# Shaping a minibinder against a LacI-type protein

The starting design is a helical minibinder of 86 residues, set against a largely helical surface of an HTH lacI-type domain-containing protein from Eubacteriales. All structures and outcomes here are predictions, with no binding measurements behind them.

Target sequence: MATLKELAAYTNLSIATISRILNNDPTMVASEDTRRRVLEAAGALGYKKHNKGKVSAVLRFGVAEMLTPAEQLEDPFYLYLKNFVAQECMEQKIDLIPLLRDGESFTCPYPLPLNGIIAIGIFTRTQIEALHQLSDTLVFVDSSPDEARSDSVVINYRLGIEHALDHLFSLGHRQIGFVGPADKLDDWKQPAPEVRRQLFIHFMSARNDYDSSFLIDVPTNAALTERAVTEHLRQGKPLPTAFLTANEENAIGTVRALKAAGLSIPQDVSIISFNDTPLSELMEPPLTSISTRVQEMSSIAVHLLTERSSSTGYLRDIPVKLIVPPTLVVRASTAAPPVGSASDDMIEMQDD

Starting design: MSKEEKEKIVEEFIQELSDFRENSPGKGLNKSEKEIKVIIKLARKLKLDSKLRKATFLFWIFTQLGDSENAEKLYEYLEKKVKETL

Modelled complex:
């Protein structure tokens, strides 16, 4: 087991400097490179801080992610969310440490205690207990699996679907479809119905506008979505005047299939989506989208964890779940339905 | 557009990616908004397909995170593939 003297020799820094960095001393002025060198040296030499407890006003948070780096490339929403968590931590001068996942377990790459953990996305029950071994204080972002012990920050999906549908209704749409998965994993990675789809069906049914032939069940994957929408068209199934897609991957595939069939967006079919990452703006046409407010979600998560990790007086002693309202961002992918649609049929029916 | 006009826009797009890679690592989304808007505008002018648009988005995220290895891989991919559209 390495000593502070051995770390000092290895890094070419004073023992006082190394000790203050390892204890997160707020009076220490050190570059990010110097802090990294000390922490890496501690890991490399097997340094274990003697058990004196946490002694720092500068906070250190672990971040745990549900997706591997490879999976994030296929669905970059959580990578986008992590970017805002990292930005908020940087602005608050909080050390953010990515945790290493190995199956059902997590490790901190440094031998220092964490003040808390930000858990992004969904985890198994075993993984949640593994995170608790690393810190007593957790906040979950975009899931809420541990409400008896941990804070959570989630998006109001009900309000998001309502905003999306109200936008389409205000434009005159009535024949509206959904493109996305029928099932997903719940907060414990167990099979469950997909919430956005269930809410879509609920709201459309409440208006007597629901038509199951306008559902296209497909995973959140652009290539699979393109095939599913192409197959829907080949089978001669009816086409709604607008689609709500579960996320941007479903929107990309839907747009590609409709264009390949000679249809124009939004002139023939309107498209509205979830997440509102920069992919929505990069699309052609740019997507009308429901913003999940990832910057606000990330800021709230860091604040909640800071509050629970503070050594100041009246610490909140109950966990809370914060539900963030989404917003509608109108772009070029939605417009009034085409002439000769359900509107024309409604006009003819009114002759009676 | 003419081939000559497209070649100019391709060169501009690649130059903007290179400048962004060098000047924007770790600045966060709000601090690089002007630069990314230019890159988005050029990507739309080039009518890049959805795969290349996703790669542009990933390049931006990894650059903002300070992940130089992944940002460099995506820069090289984009440079190669966008030039192939000529």
């Amino acid at each position: 087991m390495a000593t502070l003297k051995e770390l000092a020799a290895y890094t070419n820094l004073s023992i006082a400097t190394i000790s203050r960095i390892l204890n997160n001393d707020p009076t220490m002025v050190a570059s990010e490179d110097t802090r990294r060198r000390v922490l890496e040296a501690a890991g490399a030499l097997g340094y274990k801080k003697h058990n004196k407890g946490k002694v720092s006003a500068v906070l250190r948070f672990g971040v745990a992610e549900m997706l591997t780096p490879a999976e994030q490339l296929e669905d970059p929403f959580y990578l986008y969310l992590k970017n805002f968590v990292a930005q908020e931590c940087m602005e608050q001068k909080i050390d953010l440490i990515p945790l290493l996942r190995d199956g059902e377990s997590f490790t901190c790459p440094y031998p220092l205690p964490l003040n808390g953990i930000i858990a992004i996305g969904i985890f198994t029950r075993t993984q949640i207990e593994a995170l608790h071994q690393l810190s007593d204080t957790l906040v979950f972002v975009d899931s809420s699996p541990d409400e008896a012990r941990s804070d959570s920050v989630v998006i109001n999906y009900r309000l998001g679907i309502e905003h999306a549908l109200d936008h389409l209704f205000s434009l005159g749409h009535r024949q509206i479809g959904f493109v996305g998965p029928a099932d997903k994993l719940d907060d414990w990675k167990q099979p469950a119905p997909e919430v956005r789809r269930q809410l879509f069906i609920h709201f459309m049914s409440a208006r007597n506008d629901y038509d199951s032939s306008f559902l296209i069940d497909v995973p959140t994957n652009a290539a699979l979505t393109e095939r599913a929408v192409t197959e829907h068209l080949r089978q001669g199934k009816p086409l709604p005047t607008a689609f709500l897609t579960a996320n941007e991957e479903n929107a990309i595939g839907t747009v590609r299939a409709l264009k390949a069939a000679g249809l124009s967006i939004p002139q023939d079919v309107s498209i509205i989506s979830f997440n509102d990452t920069p992919l929505s703006e990069l699309m052609e046409p740019p997507l009308t989208s429901i913003s999940t407010r990832v910057q606000e979600m990330s800021s709230i998560a860091v604040h909640l964890l800071t509050e629970r990790s503070s050594s100041t007086g009246y610490l909140r002693d109950i966990p809370v779940k914060l539900i963030v309202p989404p917003t509608l961002v109108v772009r070029a992918s939605t417009a009034a339905p085409p002439v000769g649609s359900a509107s024309d049929d409604m006009i003819e029916m009114q002759d009676d | 557009m003419s081939k000559e006009e497209k070649e100019k826009i391709v060169e501009e797009f690649i130059q903007e990616l290179s400048d962004f890679r060098e000047n924007s690592p770790g600045k966060g989304l709000n601090k690089s908004e002007k630069e990314i808007k230019v890159i988005i505008k050029l990507a739309r002018k080039l009518k890049l397909d959805s795969k290349l648009r996703k790669a542009t988005f990933l390049f931006w995220i990894f650059t903002q995170l300070g992940d130089s290895e992944n940002a460099e891989k995506l820069y090289e991919y984009l440079e190669k593939k966008v030039k192939e559209t000529l």

The binder's third helix supplies most of the interface. Its Phe57, Leu58, Trp60, Ile61 and Phe62 cover a patch that includes target Leu73, Pro76, Leu79 and Tyr80, while its Lys54 pairs with target Glu249. From the second helix, Leu29 reaches target Phe84 and Ile40 meets target Glu281 and Leu282.

Each trial makes substitutions in the baseline, the best binder so far, and is compared with it.

## Trial 1: F62V

Binder Phe62 rests on target Leu73 and Leu79. What happens when valine replaces the ring?

Prediction: The score is essentially unchanged, and the baseline keeps Phe62. Val62 only grazes target Leu79, which suggests that the ring's packing contributes little on balance.

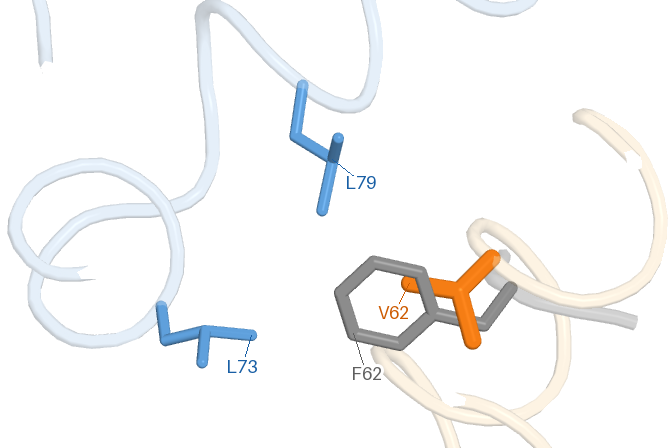
F62V beside target Leu73 and Leu79, with the old side chain gray, the new one orange and target residues blue. Here and below, any dashes link polar atoms that lie close in one sampled model; the discussion ignores those that don't recur across predictions.

## Trial 2: K54M

Binder Lys54 forms a salt bridge with target Glu249, lies against Pro76 and hydrogen-bonds to the backbone of Leu73 and Glu74. How does uncharged methionine compare?

Prediction: K54M is disfavored by the calculation, so lysine stays. The variant cannot be placed reliably, leaving its contacts unknown. Methionine has similar reach but no ammonium group, so the missing polar bonds are a likely cause.

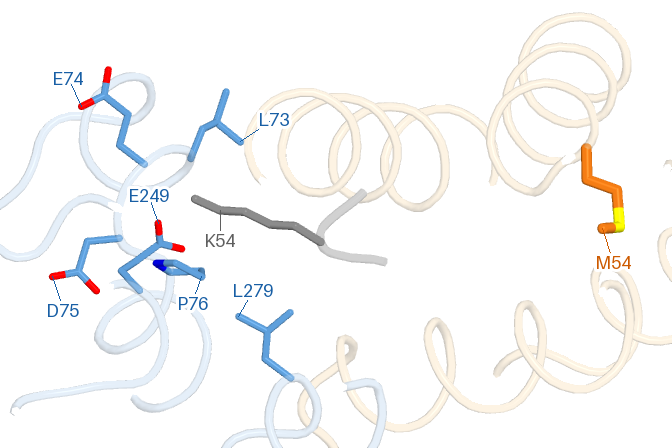
K54M laid onto the earlier design's pose, near target Leu73, Glu74, Pro76 and Glu249.

## Trial 3: Q64A

Binder Gln64, in the third helix, just brushes target Asn83. What follows from trimming it to alanine?

Prediction: The modelled interface improves greatly, and Q64A enters the baseline. Ala64 still only brushes target Asn83. Elsewhere, binder Leu29 gains contact with target Asn83 and binder Asn30 with target Phe84 and Gln295, while binder Trp60 leaves target Tyr80. The benefit may be indirect, through alanine's preference for helices or a small reseating of the binder.

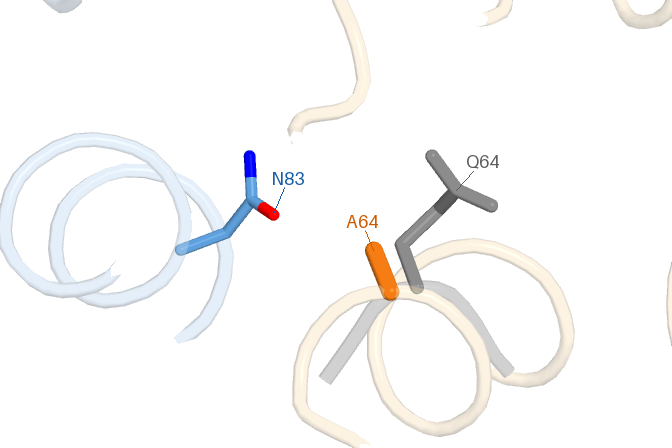
Q64A beside target Asn83.

## Trial 4: K31Y

In this baseline, binder Lys31 reaches from the second helix to form a salt bridge with target Glu91. What does tyrosine do there?

Prediction: The variant is far inferior by the score and is set aside. Tyr31 finds no stable partner, binder Asn30 loses target Phe84 and Gln295, and binder Trp60 loses target Leu282. This wider disturbance, perhaps caused by the bulky ring, may matter more than the lost charge.

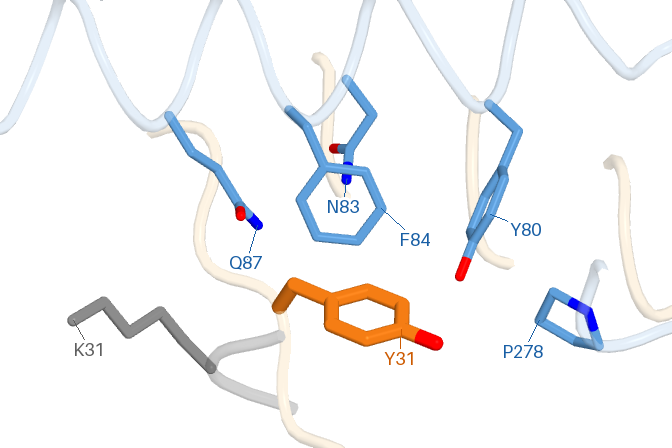
K31Y with the old binder laid onto the new pose, showing target Tyr80, Asn83, Phe84 and Gln87.

## Trial 5: F57K

Binder Phe57 sits among target Pro76, Tyr80, Thr277, Pro278 and Leu279. How does this site receive a lysine?

Prediction: The modelled interface deteriorates sharply, and Phe57 is retained. No dependable binding arrangement emerges. A flexible, charged chain probably cannot replace the ring's broad packing, and shielding its charge from water would be costly.

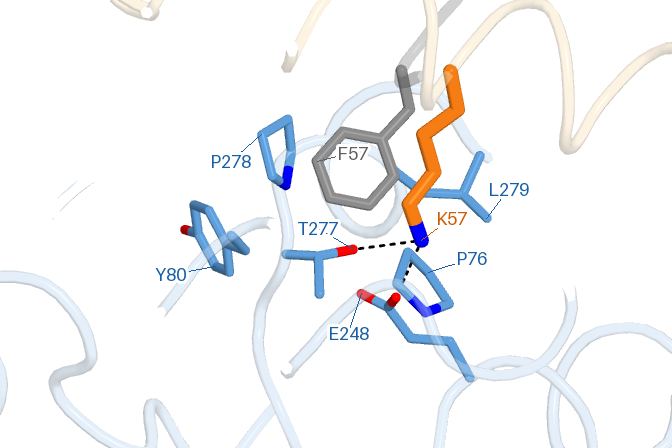
F57K among target Pro76, Tyr80, Thr277, Pro278 and Leu279.

## Trial 6: A64S

Binder Ala64 makes only glancing contact with target Asn83. What is the effect of adding a hydroxyl?

Prediction: Serine is strongly disfavored by the calculation, so alanine remains. Its contact with target Asn83 is just as faint. Binder Leu29 gains backbone hydrogen bonds to target Asn83 and Gln87, and binder Lys54 meets target Leu279, but binder Asn30 and Trp60 lose the same packing as with K31Y. Weaker helix formation and a hydroxyl with no target partner may contribute, though the local contacts do not explain so large a change.

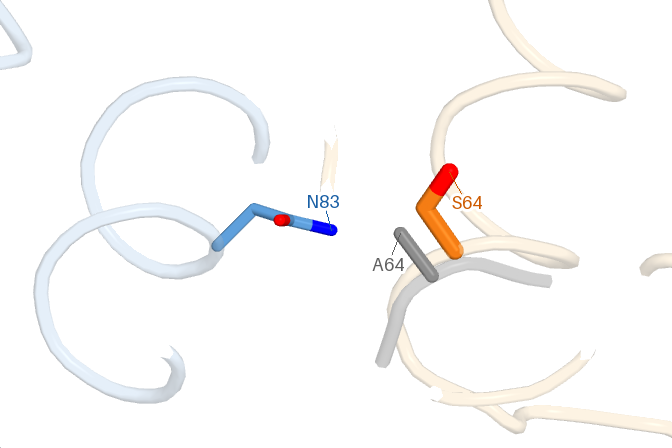
A64S next to target Asn83.

## Trial 7: I40Y

Binder Ile40 lies against target Glu281 and Leu282. How does a larger, aromatic side chain fare?

Prediction: I40Y is inferior by the score and is not kept. Tyr40 holds target Leu282 but trades Glu281 for Pro278. Binder Asn30 shifts from target Phe84 and Gln295 to Gln87, and binder Lys31 loses its salt bridge. The ring probably matches this surface less well than isoleucine does.

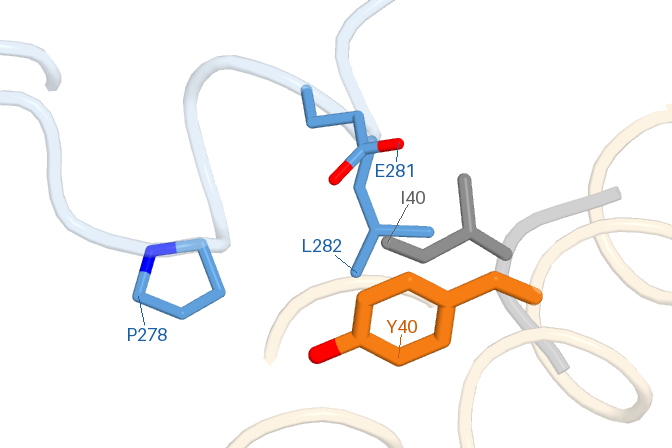
I40Y with target Pro278, Glu281 and Leu282.

## Trial 8: W60F and N70K

Binder Trp60 leans on target Pro278 and Leu282, while binder Asn70, in the fourth helix, has no lasting target contact. What comes of a smaller ring at 60 and a positive charge at 70?

Prediction: The pair is favored by the calculation, and both join the baseline. Phe60 only skims target Pro278, and Lys70 has no stable target partner, but binder Arg44 and Thr56 now meet target Leu282. Arg44 also gives up a hydrogen bond to the backbone of target Met283. The smaller ring may let its neighbours settle, although neither substitution can be credited alone.

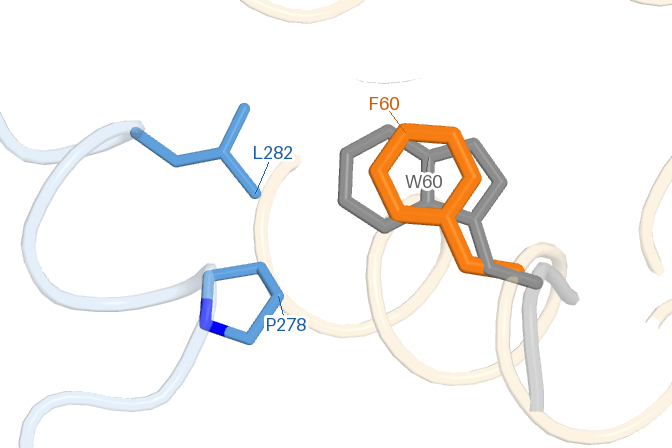
W60F beside target Pro278 and Leu282.

## Trial 9: A64T

Binder Ala64 still scarcely reaches target Asn83. What happens with threonine, which is both branched and polar?

Prediction: The modelled interface holds about level, and Ala64 stays. Thr64 hydrogen-bonds to target Asn83, as does the backbone of binder Ile61. These bonds may offset threonine's weaker helix preference. Serine made no such bond itself, though it was tried in an earlier baseline.

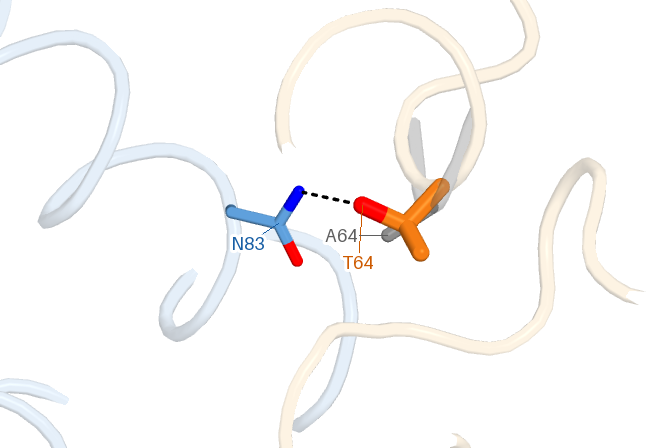
A64T alongside target Asn83.

## Trial 10: F62W and A64F

Binder Phe62 covers target Leu73 and Leu79, and binder Ala64 sits at the fringe of target Asn83. What if both side chains grow?

Prediction: By the score, this variant is far inferior, and both substitutions are dropped. Phe64 now presses against target Asn83, but Trp62 keeps only target Leu79, and binder Leu58 also loses target Leu73. The added bulk may displace the helix from that leucine, with either substitution or both responsible.

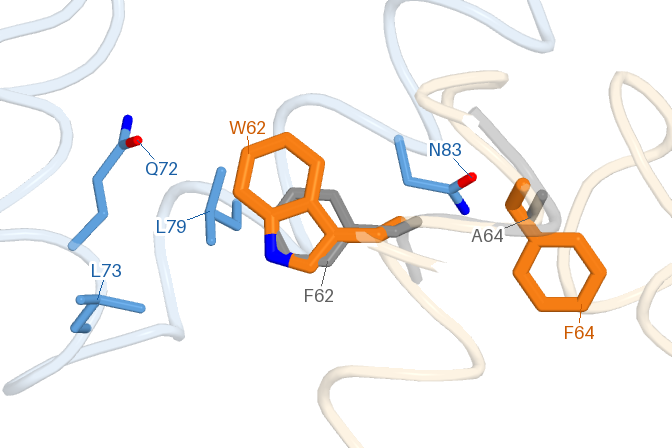
F62W and A64F with target Gln72, Leu73, Leu79 and Asn83.

## Trial 11: K54R and L58M

Binder Lys54 pairs with target Glu249, touches Glu74 and Pro76, and hydrogen-bonds to the Glu74 backbone. Binder Leu58 contacts target Leu73 and Pro76. How do two conservative substitutions play out?

Prediction: The modelled interface deteriorates, leaving the baseline as it is. Met58 keeps leucine's partners, whereas Arg54 retains only the salt bridge. This suggests that lysine's fit matters beyond its charge, but methionine's share cannot be separated out.

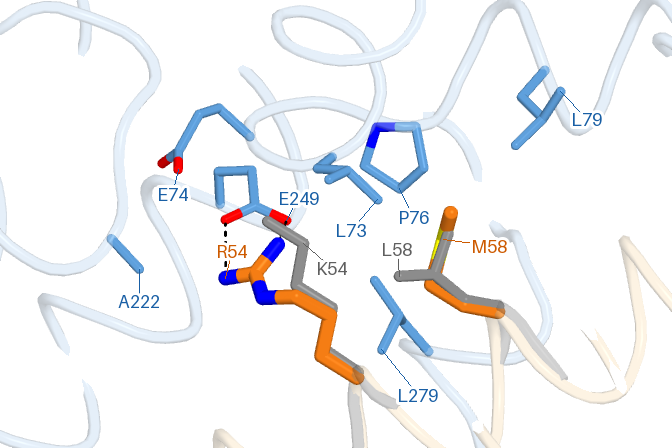
K54R and L58M near target Leu73, Glu74, Pro76 and Glu249.

## Trial 12: F60Y and A64V

Binder Phe60 and Ala64 lightly touch target Pro278 and Asn83, respectively. What results from a hydroxyl on the ring and a branched side chain at 64?

Prediction: The combination is heavily disfavored by the calculation and is discarded. Tyr60 settles against target Pro278, while Val64 hardly meets target Asn83. Binder Leu29 and Asn30 gain backbone bonds to target Gln87, but Asn30 loses target Gln295, and binder Lys31 and Lys37 lose salt bridges to target Glu91 and Glu281. Valine may carry threonine's helix penalty without its compensating bond, although Tyr60 could also be responsible.

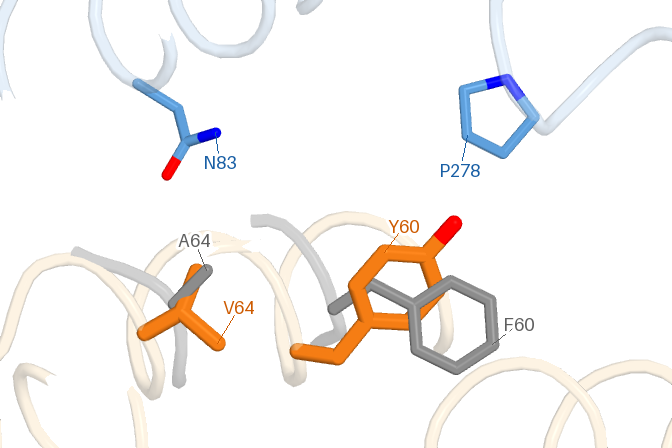
F60Y and A64V with target Asn83 and Pro278.

## Trial 13: L65M

Binder Leu65, in the third helix, rests against target Leu79 and Asn83. How does the more flexible methionine compare?

Prediction: The calculation has no clear preference, so Leu65 remains. Met65 keeps the same partners, suggesting that either nonpolar chain can cover this spot.

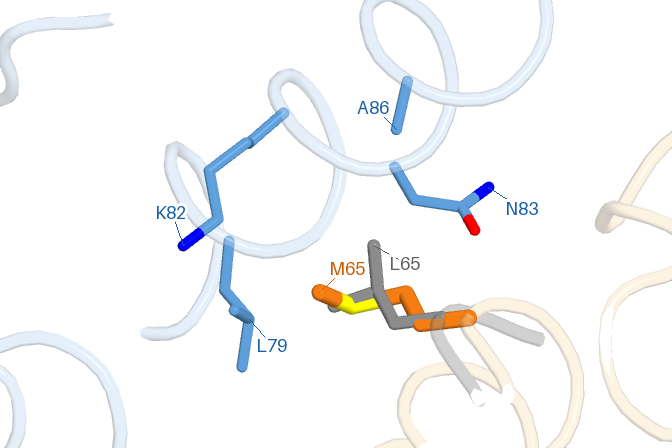
L65M near target Leu79, Lys82, Asn83 and Ala86.

## Trial 14: I40V

Binder Ile40 still contacts target Glu281 and Leu282. What does shortening it by one carbon do?

Prediction: Valine is inferior by the score, and isoleucine is kept. Val40 has the same partners, so the contacts alone do not explain the result. Since tyrosine also fares worse, isoleucine plausibly offers the closest fit of the three.

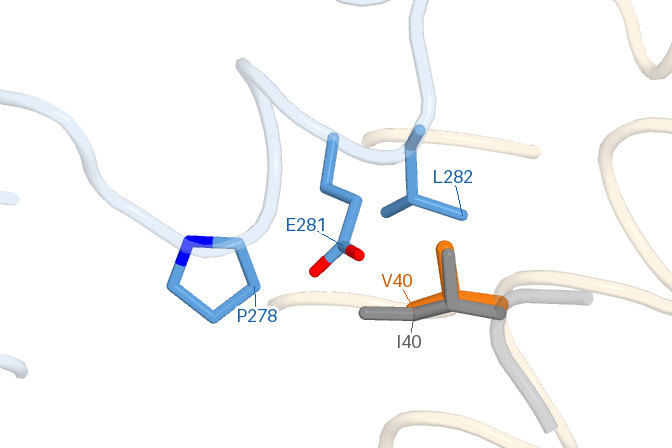
I40V beside target Pro278, Glu281 and Leu282.

## Trial 15: R53A

Binder Arg53, in the third helix, lies along target Leu282 and Met283. What happens when it is cut back to a methyl group?

Prediction: R53A is superior by the score and is carried forward. Ala53 keeps target Leu282, while binder Lys47 gains target Glu284 and binder Ser50 gains target Ile252. Binder Asn30 now bonds to target Gln87 through its backbone and leaves target Gln295, and binder Lys31 loses its salt bridge. A small, uncharged residue may suit this nonpolar patch and let its neighbours approach.

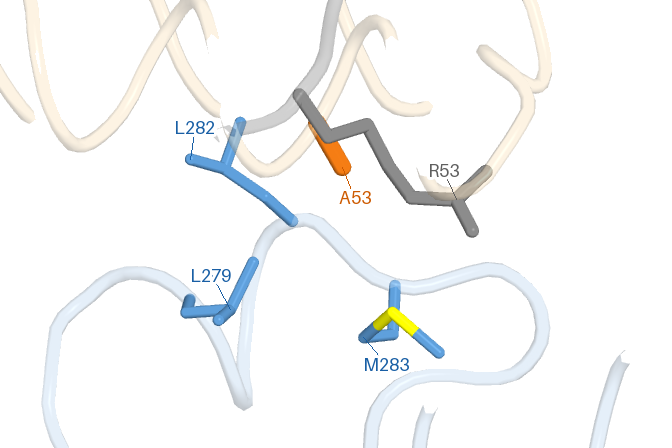
R53A with target Leu279, Leu282 and Met283.

## Trial 16: S50I

Binder Ser50, also in the third helix, touches target Ile252 and Met283 and hydrogen-bonds to Arg256. How does isoleucine fare in this mixed setting?

Prediction: The substitution is disfavored by the calculation, so serine stays. Ile50 contacts only target Ile252. Binder Arg44 gains target Leu282 and a salt bridge to Glu284, but binder Lys47 loses that glutamate and binder Leu29 loses its backbone bond to target Asn83. Serine's small size and hydroxyl probably both help.

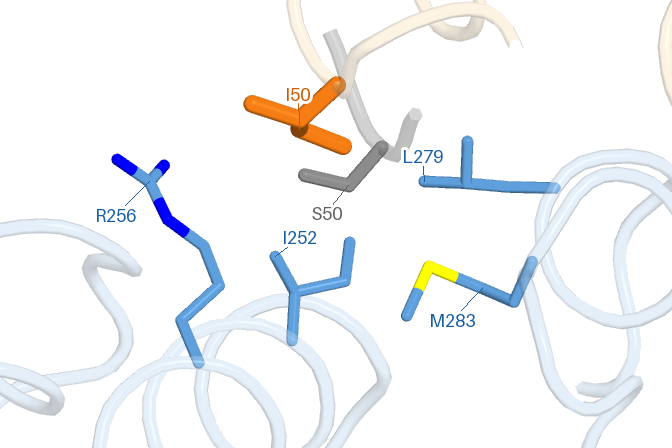
S50I near target Ile252, Arg256 and Met283.

## Trial 17: K31E

Binder Lys31 now only grazes target Gln87 and Glu91. What does reversing its charge do?

Prediction: The two designs are about equal by the score, and Lys31 is retained. Glu31 brushes target Gln87, while binder Arg44 gains target Leu282 and a salt bridge to Glu284. With the earlier salt bridge at 31 already gone, charge here appears to matter little.

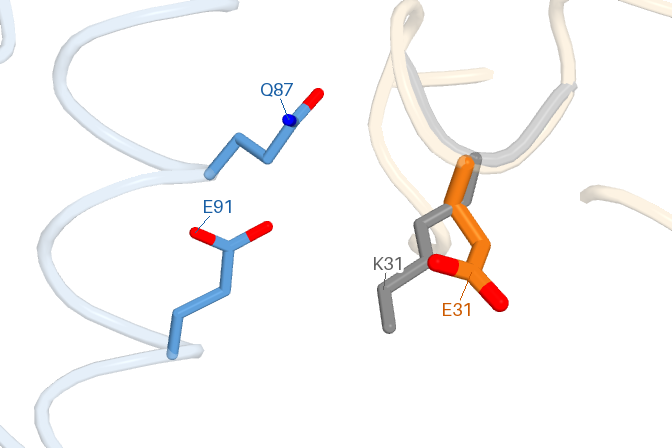
K31E beside target Gln87 and Glu91.

## What this target wants from a binder

The best design carries R53A, W60F, Q64A and N70K. It is far superior to the start by the score, and its interface is predicted with confidence.

Final design: MSKEEKEKIVEEFIQELSDFRENSPGKGLNKSEKEIKVIIKLARKLKLDSKLAKATFLFFIFTALGDSEKAEKLYEYLEKKVKETL

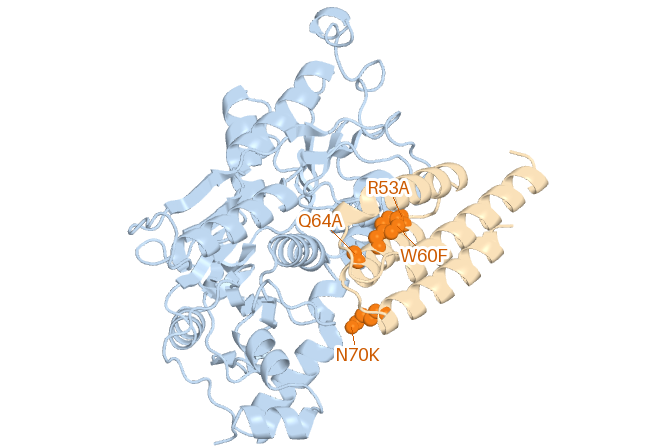
The final complex, with the target pale blue, the binder pale orange and side chains that differ from the start as orange spheres.

The predictions favor a nonpolar face on the binder's third helix, centred on aromatic Phe57 among target Pro76, Tyr80 and Pro278. Beside it they favor specific polar partners: binder Lys54 for target Glu249 and the nearby backbone, and small Ser50 for target Arg256. On the second helix, Ile40 is preferred against target Glu281 and Leu282. Binder Leu29 and Ile61 also carry the modelled interface, though neither is varied.

Alanine is favored at binder positions 53 and 64, with threonine comparable at 64, while Phe60 and Lys70 are supported only as a pair. Valine at 62, methionine at 65 and glutamate at 31 are tolerated in the baselines where they are tried.

The predictions argue against lysine at 57, methionine at 54, isoleucine at 50, tyrosine or valine at 40, tyrosine at 31 and serine at 64. They also disfavor F62W with A64F, F60Y with A64V, and K54R with L58M. Overall, they favor keeping the central ring and its polar neighbours while avoiding extra bulk around them.